# Exploring an antibody interface with ferrous iron transport protein A

The starting design is an antibody Fv modelled against ferrous iron transport protein A from Pseudomonadaceae. All structures and binding outcomes here come from computation, not experiment.

Target: MHDLQAQRRYRIAGYRPGIGAAFRQRLFSMGLLPGAELQVRRVAPLGDPVQVDTRQCSLVLRRRDLAFLQLTPQD

Starting design: VH: QVQLKQSGPGLVQPSQSLSITCTVSGFSLTDYAVHWVRQSPGKGLEWLGLIDGPTIHAYSPAFISRLSISEDNSKSQVFFKMNSLQADDTAIYFCARSVFIGGTNVFDYWGQGTSVTVSS VL: DIVMTQSQKFMSTTVGDRVSITCKASQNIGSALAWYQQKPGQSPKLLIYSASTRHTGVPDRFTGSGSGTDFTLTISNMQSEDLADYFCQQTFTSPRYTFGGGTKLEIK

Computed backbone of the complex, before any changes:
Amino acid sequence: MHDLQAQRRYRIAGYRPGIGAAFRQRLFSMGLLPGAELQVRRVAPLGDPVQVDTRQCSLVLRRRDLAFLQLTPQD
Amino acid sequence: QVQLKQSGPGLVQPSQSLSITCTVSGFSLTDYAVHWVRQSPGKGLEWLGLIDGPTIHAYSPAFISRLSISEDNSKSQVFFKMNSLQADDTAIYFCARSVFIGGTNVFDYWGQGTSVTVSS
Amino acid sequence: DIVMTQSQKFMSTTVGDRVSITCKASQNIGSALAWYQQKPGQSPKLLIYSASTRHTGVPDRFTGSGSGTDFTLTISNMQSEDLADYFCQQTFTSPRYTFGGGTKLEIK
């Protein structure tokens, strides 16, 4: 998913269908839940990992982990 | 049973790095996140960051520039590294396992703590 | 951030007493509150989660109560081994949970 842009803000609208319950719980436990905002700080040159900021923390994770989130640009 | 055992550093000079190893037993690092929390007289208990499996890391914004957390699941070890220590980083550093119960996460098992003093 | 306030920094007590430790959240956190015990020289130990549920192995003289913003840990029939620091923690906002400043129990 190459539409994640460094320094862009997104709101989480929901989880995509097909996300497993265990992985949804992991994202929820990281503060990645519907209604939360995140800002992409950095996308590594090869596309992974991605650094995002939320109100609570800075996260480092893979693009495929973020692909389960329905993201709405906030600019 | 479930244990988290921490390496014990000691006196650290200003501007130096702190490294702590948390060795876990009784559970797999693929199944539970491990958090780091420190305790100081001035700030009490303060959340620093976590690792959840090999690919997900989270850091408190105050520490993102100088803290890294990594793991070696084959050795059941979590590694905490913090650079550029100053006097107000003097604290007891804990690793702790989180468990999801009652719809939230709590820390059900803690390491014994690593006392760190940053001398002037 | 959600600020957790334990207004009593230390409390004097005697064996056999009933002791109540309070914790106030800066916003409604429902029942997303945990209590920890920390004895001198030891790490924190989970006592209560979800405001009122005792963790496994915790004696029934420890009772958690409250919801919303005001929470209480009550120790009935205080024992000498209960001398410790007690911390509340909000578990409402993931993953950076915040802690109260602690309440230290001392013998008179």

Numbering runs sequentially along each chain; binder residues are marked heavy or light, and the rest are the target's. CDR-H2 pairs backbone to backbone with the target strand at S58 and V60 and reaches R26 and M30 on a helix. CDR-H3 meets that helix at Q25, F28 and S29, while CDR-L3 spans S29, M30, Q56 and C57.

## 1. What does heavy G103D do in CDR-H3?

Heavy G103 only grazes F28. The aspartate mutant ranks worse. It remains just as peripheral, and although light T93 gains contact with Q56, the contacts do not explain the decline.

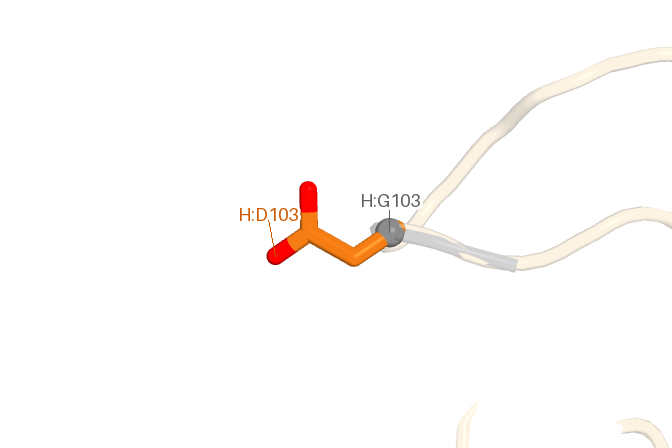
Heavy G103D has no target residue near enough to draw; close-ups show old side chains in gray, new ones in orange and target residues in blue. Each close-up shows one of several predicted models, with close polar atoms joined by dashes; the text goes by what most predictions agree on, which may be fewer bonds.

## 2. How does heavy D52P fare in CDR-H2?

Heavy D52 forms a salt bridge and a backbone hydrogen bond with R26, and lies against M30. Proline is predicted to impair binding severely. No reliable pose emerges, plausibly because proline removes the charge and constrains the loop.

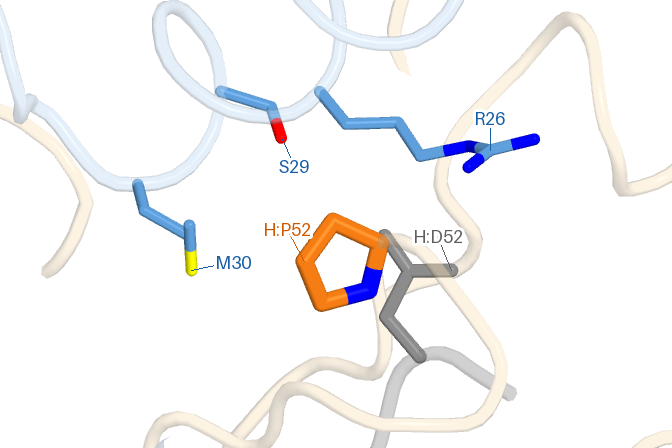
Heavy D52P with target R26, S29 and M30.

## 3. What follows from heavy T55Y?

Heavy T55, in CDR-H2, rests against R62. Tyrosine is predicted to strengthen binding, and this becomes the best design so far. The ring keeps that contact, probably offering arginine a broader surface, and light T93 now meets Q56.

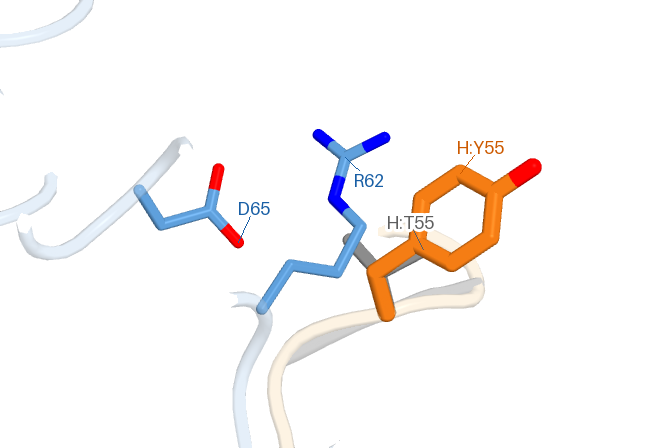
Heavy T55Y with target R62 and D65.

## 4. Does heavy H57Y suit the strand?

Heavy H57 touches V60 and pairs with its backbone. The tyrosine mutant is a much poorer predicted binder. Both interactions persist, so the contacts leave the loss unexplained.

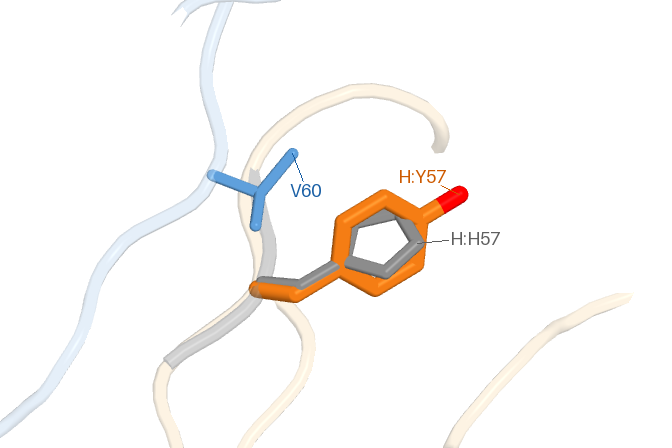
Heavy H57Y with target V60.

## 5. What happens with light P95T?

Light P95, in CDR-L3, nestles against M30 and C57. Threonine is computed to be highly unfavorable. The model cannot place the mutant with confidence, suggesting that proline's ring shapes the loop for this patch.

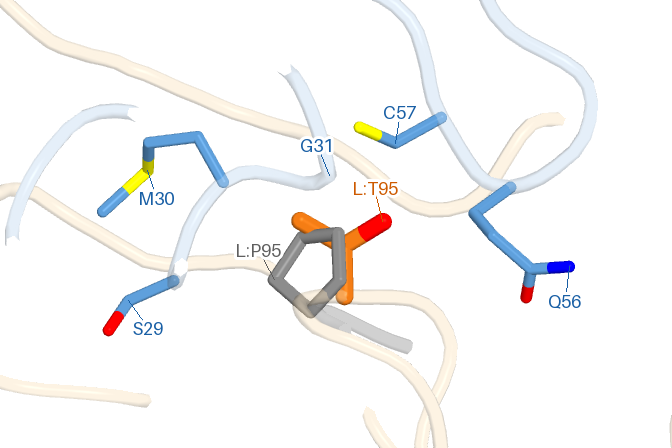
Light P95T overlaid on the earlier design's pose, with target S29, M30, G31, Q56 and C57.

## 6. How does light R96T compare?

Light R96 lies along Q56 and hydrogen-bonds to its backbone. The threonine mutant ranks far worse. Its placement is uncertain, and the shorter side chain probably cannot reach that backbone.

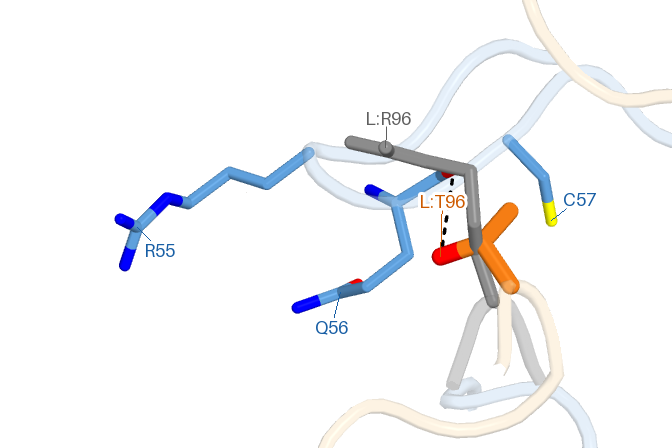
Light R96T with target R55, Q56 and C57.

## 7. What does heavy Y55R do beside R62?

Heavy Y55 leans on R62. Arginine is predicted to weaken binding sharply. No dependable pose is found; exchanging a neutral ring for a positive charge next to another may be costly.

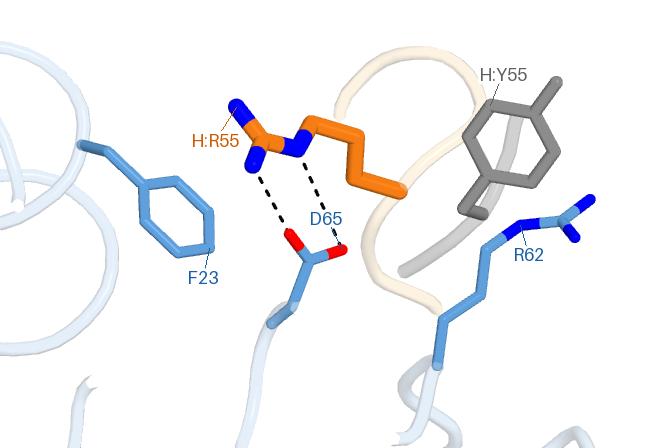
Heavy Y55R with target F23, R62 and D65.

## 8. How do heavy Y55E and heavy A58S fare together?

Heavy Y55 contacts R62, and heavy A58 touches L59. The double mutant is a far poorer predicted binder. It has no convincing pose, although glutamate could in principle pair with R62. Losing the ring or adding a hydroxyl beside leucine could each be responsible.

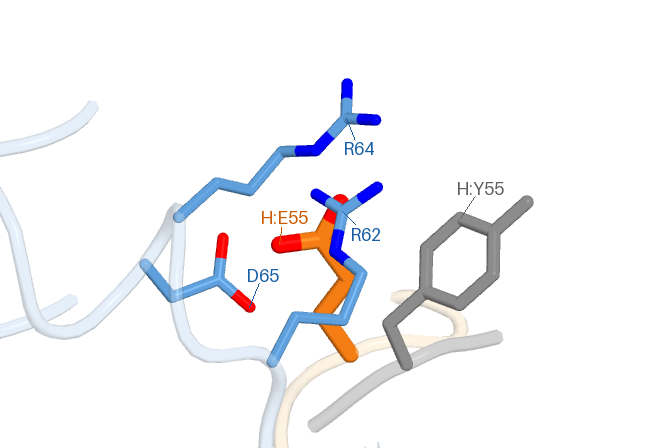
Heavy Y55E overlaid on the earlier design's pose, with target R62, R64 and D65.

## 9. What is the effect of heavy D52T?

Heavy D52 holds R26 by charge and hydrogen bonding, and touches M30. Threonine ranks far worse. It keeps only M30, and heavy N105 loses its hydrogen bond to S29. Heavy T30 gains a backbone hydrogen bond with R26 and heavy I56 meets F23, but these apparently cannot replace the salt bridge.

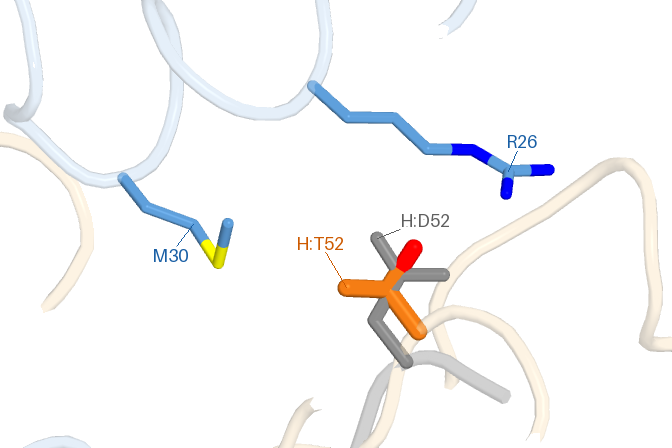
Heavy D52T with target R26 and M30.

## 10. What comes of heavy A58W?

Heavy A58 sits against L59, between the two CDR-H2 residues that pair with the strand. Tryptophan is computed to be strongly unfavorable. The mutant finds no trustworthy pose, probably because the large ring crowds that pairing.

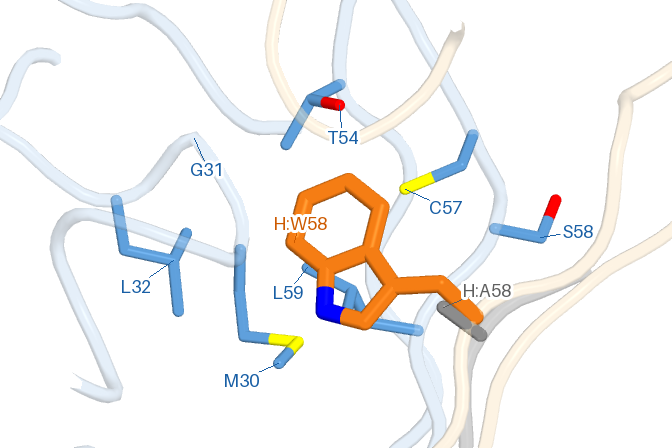
Heavy A58W overlaid on the earlier design's pose, with target M30, G31, L32, T54, C57, S58 and L59.

## 11. Is heavy D52N interchangeable with the original?

Heavy D52 supplies a negative charge to R26. Asparagine, similar in shape but neutral, is predicted to impair binding greatly. It touches M30 and hydrogen-bonds to R26, and heavy T30 also bonds to R26, but the salt bridge and the heavy N105 bond to S29 disappear. All three substitutions here point to the importance of charge.

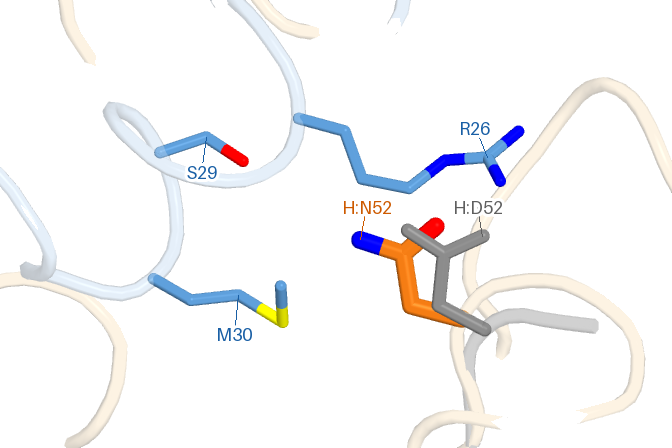
Heavy D52N with target R26, S29 and M30.

## 12. What does heavy F100Y change at the helix?

Heavy F100, in CDR-H3, lies against Q25 and F28. The tyrosine mutant ranks far worse. It retains Q25 but loses F28, so the added hydroxyl may shift the ring off its aromatic partner.

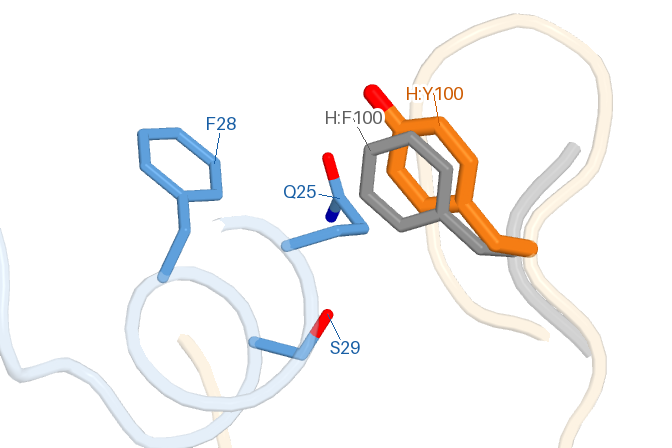
Heavy F100Y with target Q25, F28 and S29.

## 13. How does heavy Y55R fare with light T93G?

Heavy Y55 meets R62, and light T93 meets Q56. The pair is predicted to weaken binding greatly. No reliable pose results, as with heavy Y55R alone, so the glycine's own effect is unknown.

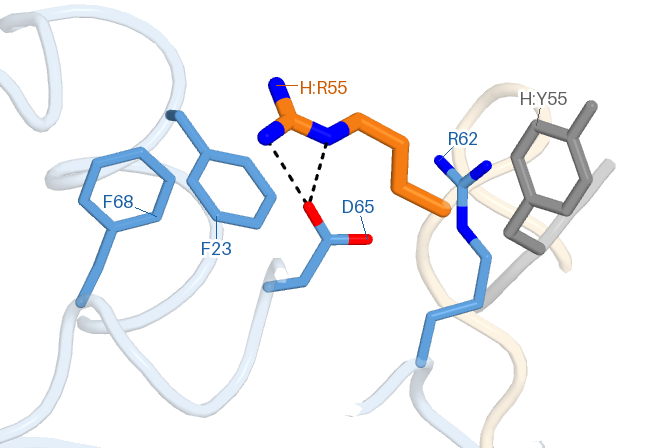
Heavy Y55R with target F23, R62, D65 and F68.

## 14. What do heavy G103N and light S94P do together?

Heavy G103 skims F28, while light S94 touches S29. This mutant is a better predicted binder, and both substitutions join heavy T55Y in the best design so far. Asparagine stays peripheral, proline contacts F28, S29 and G31, and heavy A58 regains contact with C57. Proline may fit the end of the helix more fully, but neither substitution is tested alone.

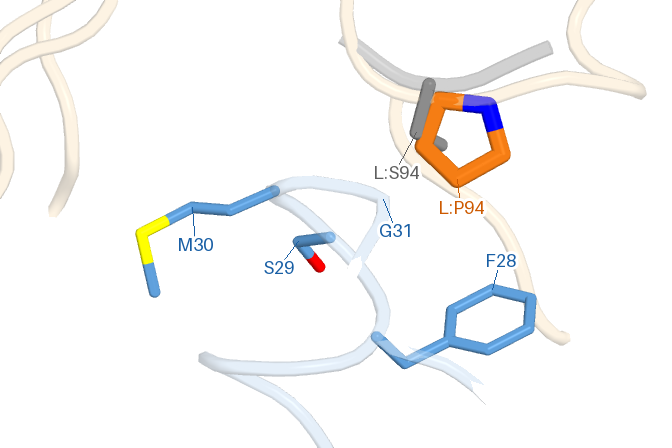
Light S94P with target F28, S29, M30 and G31.

## 15. Does heavy H57M suit the strand?

Heavy H57 pairs with the V60 backbone and rests against that residue. Methionine is predicted to improve binding and is carried forward. The contacts are the same, as they were with tyrosine; perhaps a flexible, nonpolar chain fits valine better than either ring.

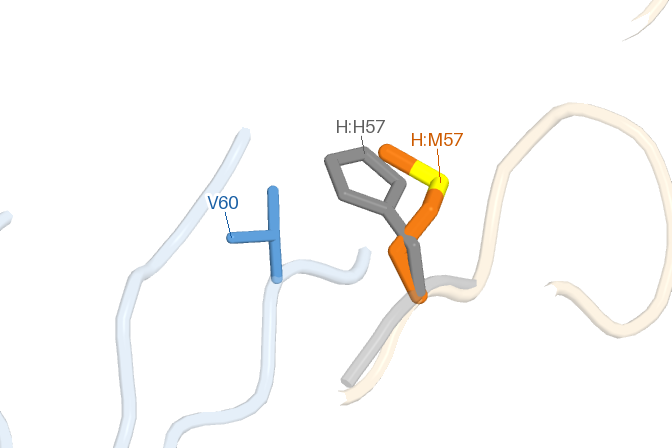
Heavy H57M with target V60.

## 16. What follows from light R96L?

Light R96 donates a hydrogen bond to the Q56 backbone. The leucine mutant ranks worse. It touches Q56 without that bond, while heavy I56 gains F23 and L61 and heavy A58 loses C57. Together with the threonine result, this suggests a preference for a long hydrogen-bond donor.

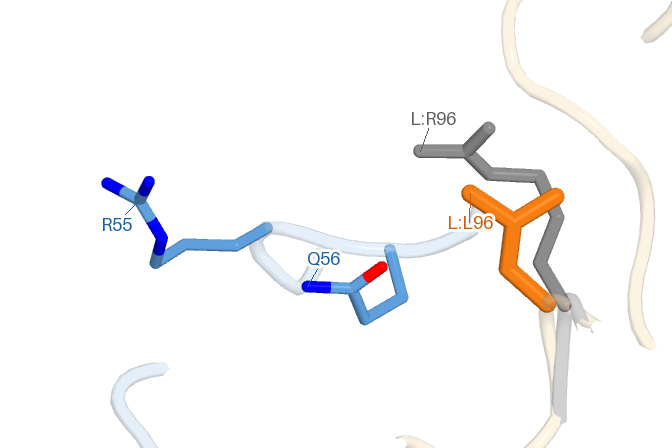
Light R96L with target R55 and Q56.

## 17. How does light P95L compare?

Light P95 sits against M30 and C57. Leucine is computed to be very unfavorable. It keeps both partners, but heavy W47 and heavy A58 lose C57, and heavy N105 loses its S29 bond. New contacts (heavy I56 with F23, light P94 with M30, light R96 with Q56) do not compensate. As with threonine, proline's shape is probably missed.

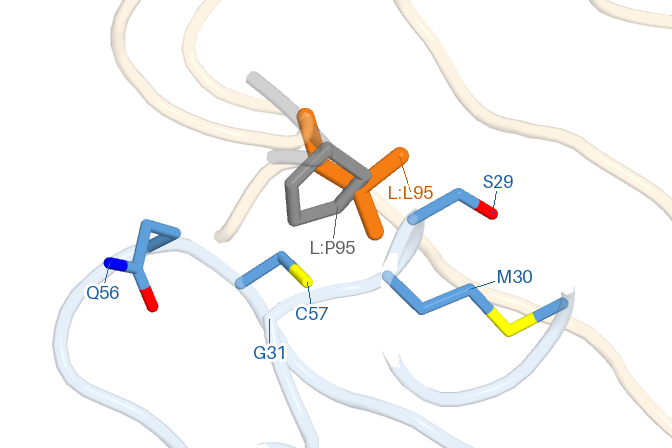
Light P95L with target S29, M30, G31, Q56 and C57.

## What this target wants from a binder

The best design overall carries heavy T55Y, heavy H57M, heavy G103N and light S94P. It ranks far better than the start, and its interface is modelled with confidence.

Final design: VH: QVQLKQSGPGLVQPSQSLSITCTVSGFSLTDYAVHWVRQSPGKGLEWLGLIDGPYIMAYSPAFISRLSISEDNSKSQVFFKMNSLQADDTAIYFCARSVFIGNTNVFDYWGQGTSVTVSS VL: DIVMTQSQKFMSTTVGDRVSITCKASQNIGSALAWYQQKPGQSPKLLIYSASTRHTGVPDRFTGSGSGTDFTLTISNMQSEDLADYFCQQTFTPPRYTFGGGTKLEIK

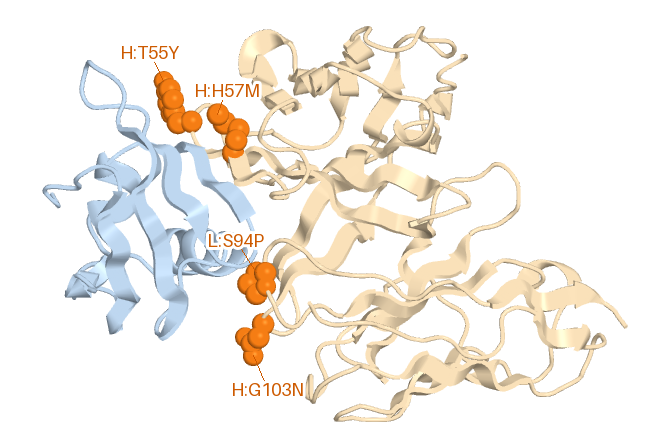
The final complex, with the target pale blue, the binder pale orange and side chains that differ from the start as orange spheres.

Along the strand, the predictions favor backbone pairing of heavy M57 with V60 and heavy Y59 with S58. They prefer flexible methionine at heavy 57, small alanine at heavy 58 beside L59, and tyrosine at heavy 55 against R62.

At the helix, they favor a negative charge at heavy 52 for R26 and phenylalanine at heavy 100 for Q25 and F28. In CDR-L3, they favor proline at light 95 against M30 and C57, and arginine at light 96 for the Q56 backbone. Light P94 and heavy N103 are supported only as a pair.

The predictions argue against neutralizing heavy D52, placing arginine at heavy 55, tyrosine at heavy 57 or 100, bulk at heavy 58 or aspartate at heavy 103, and replacing light P95 or light R96. Extra contacts alone are a poor guide, since several mutants gain them and still rank worse.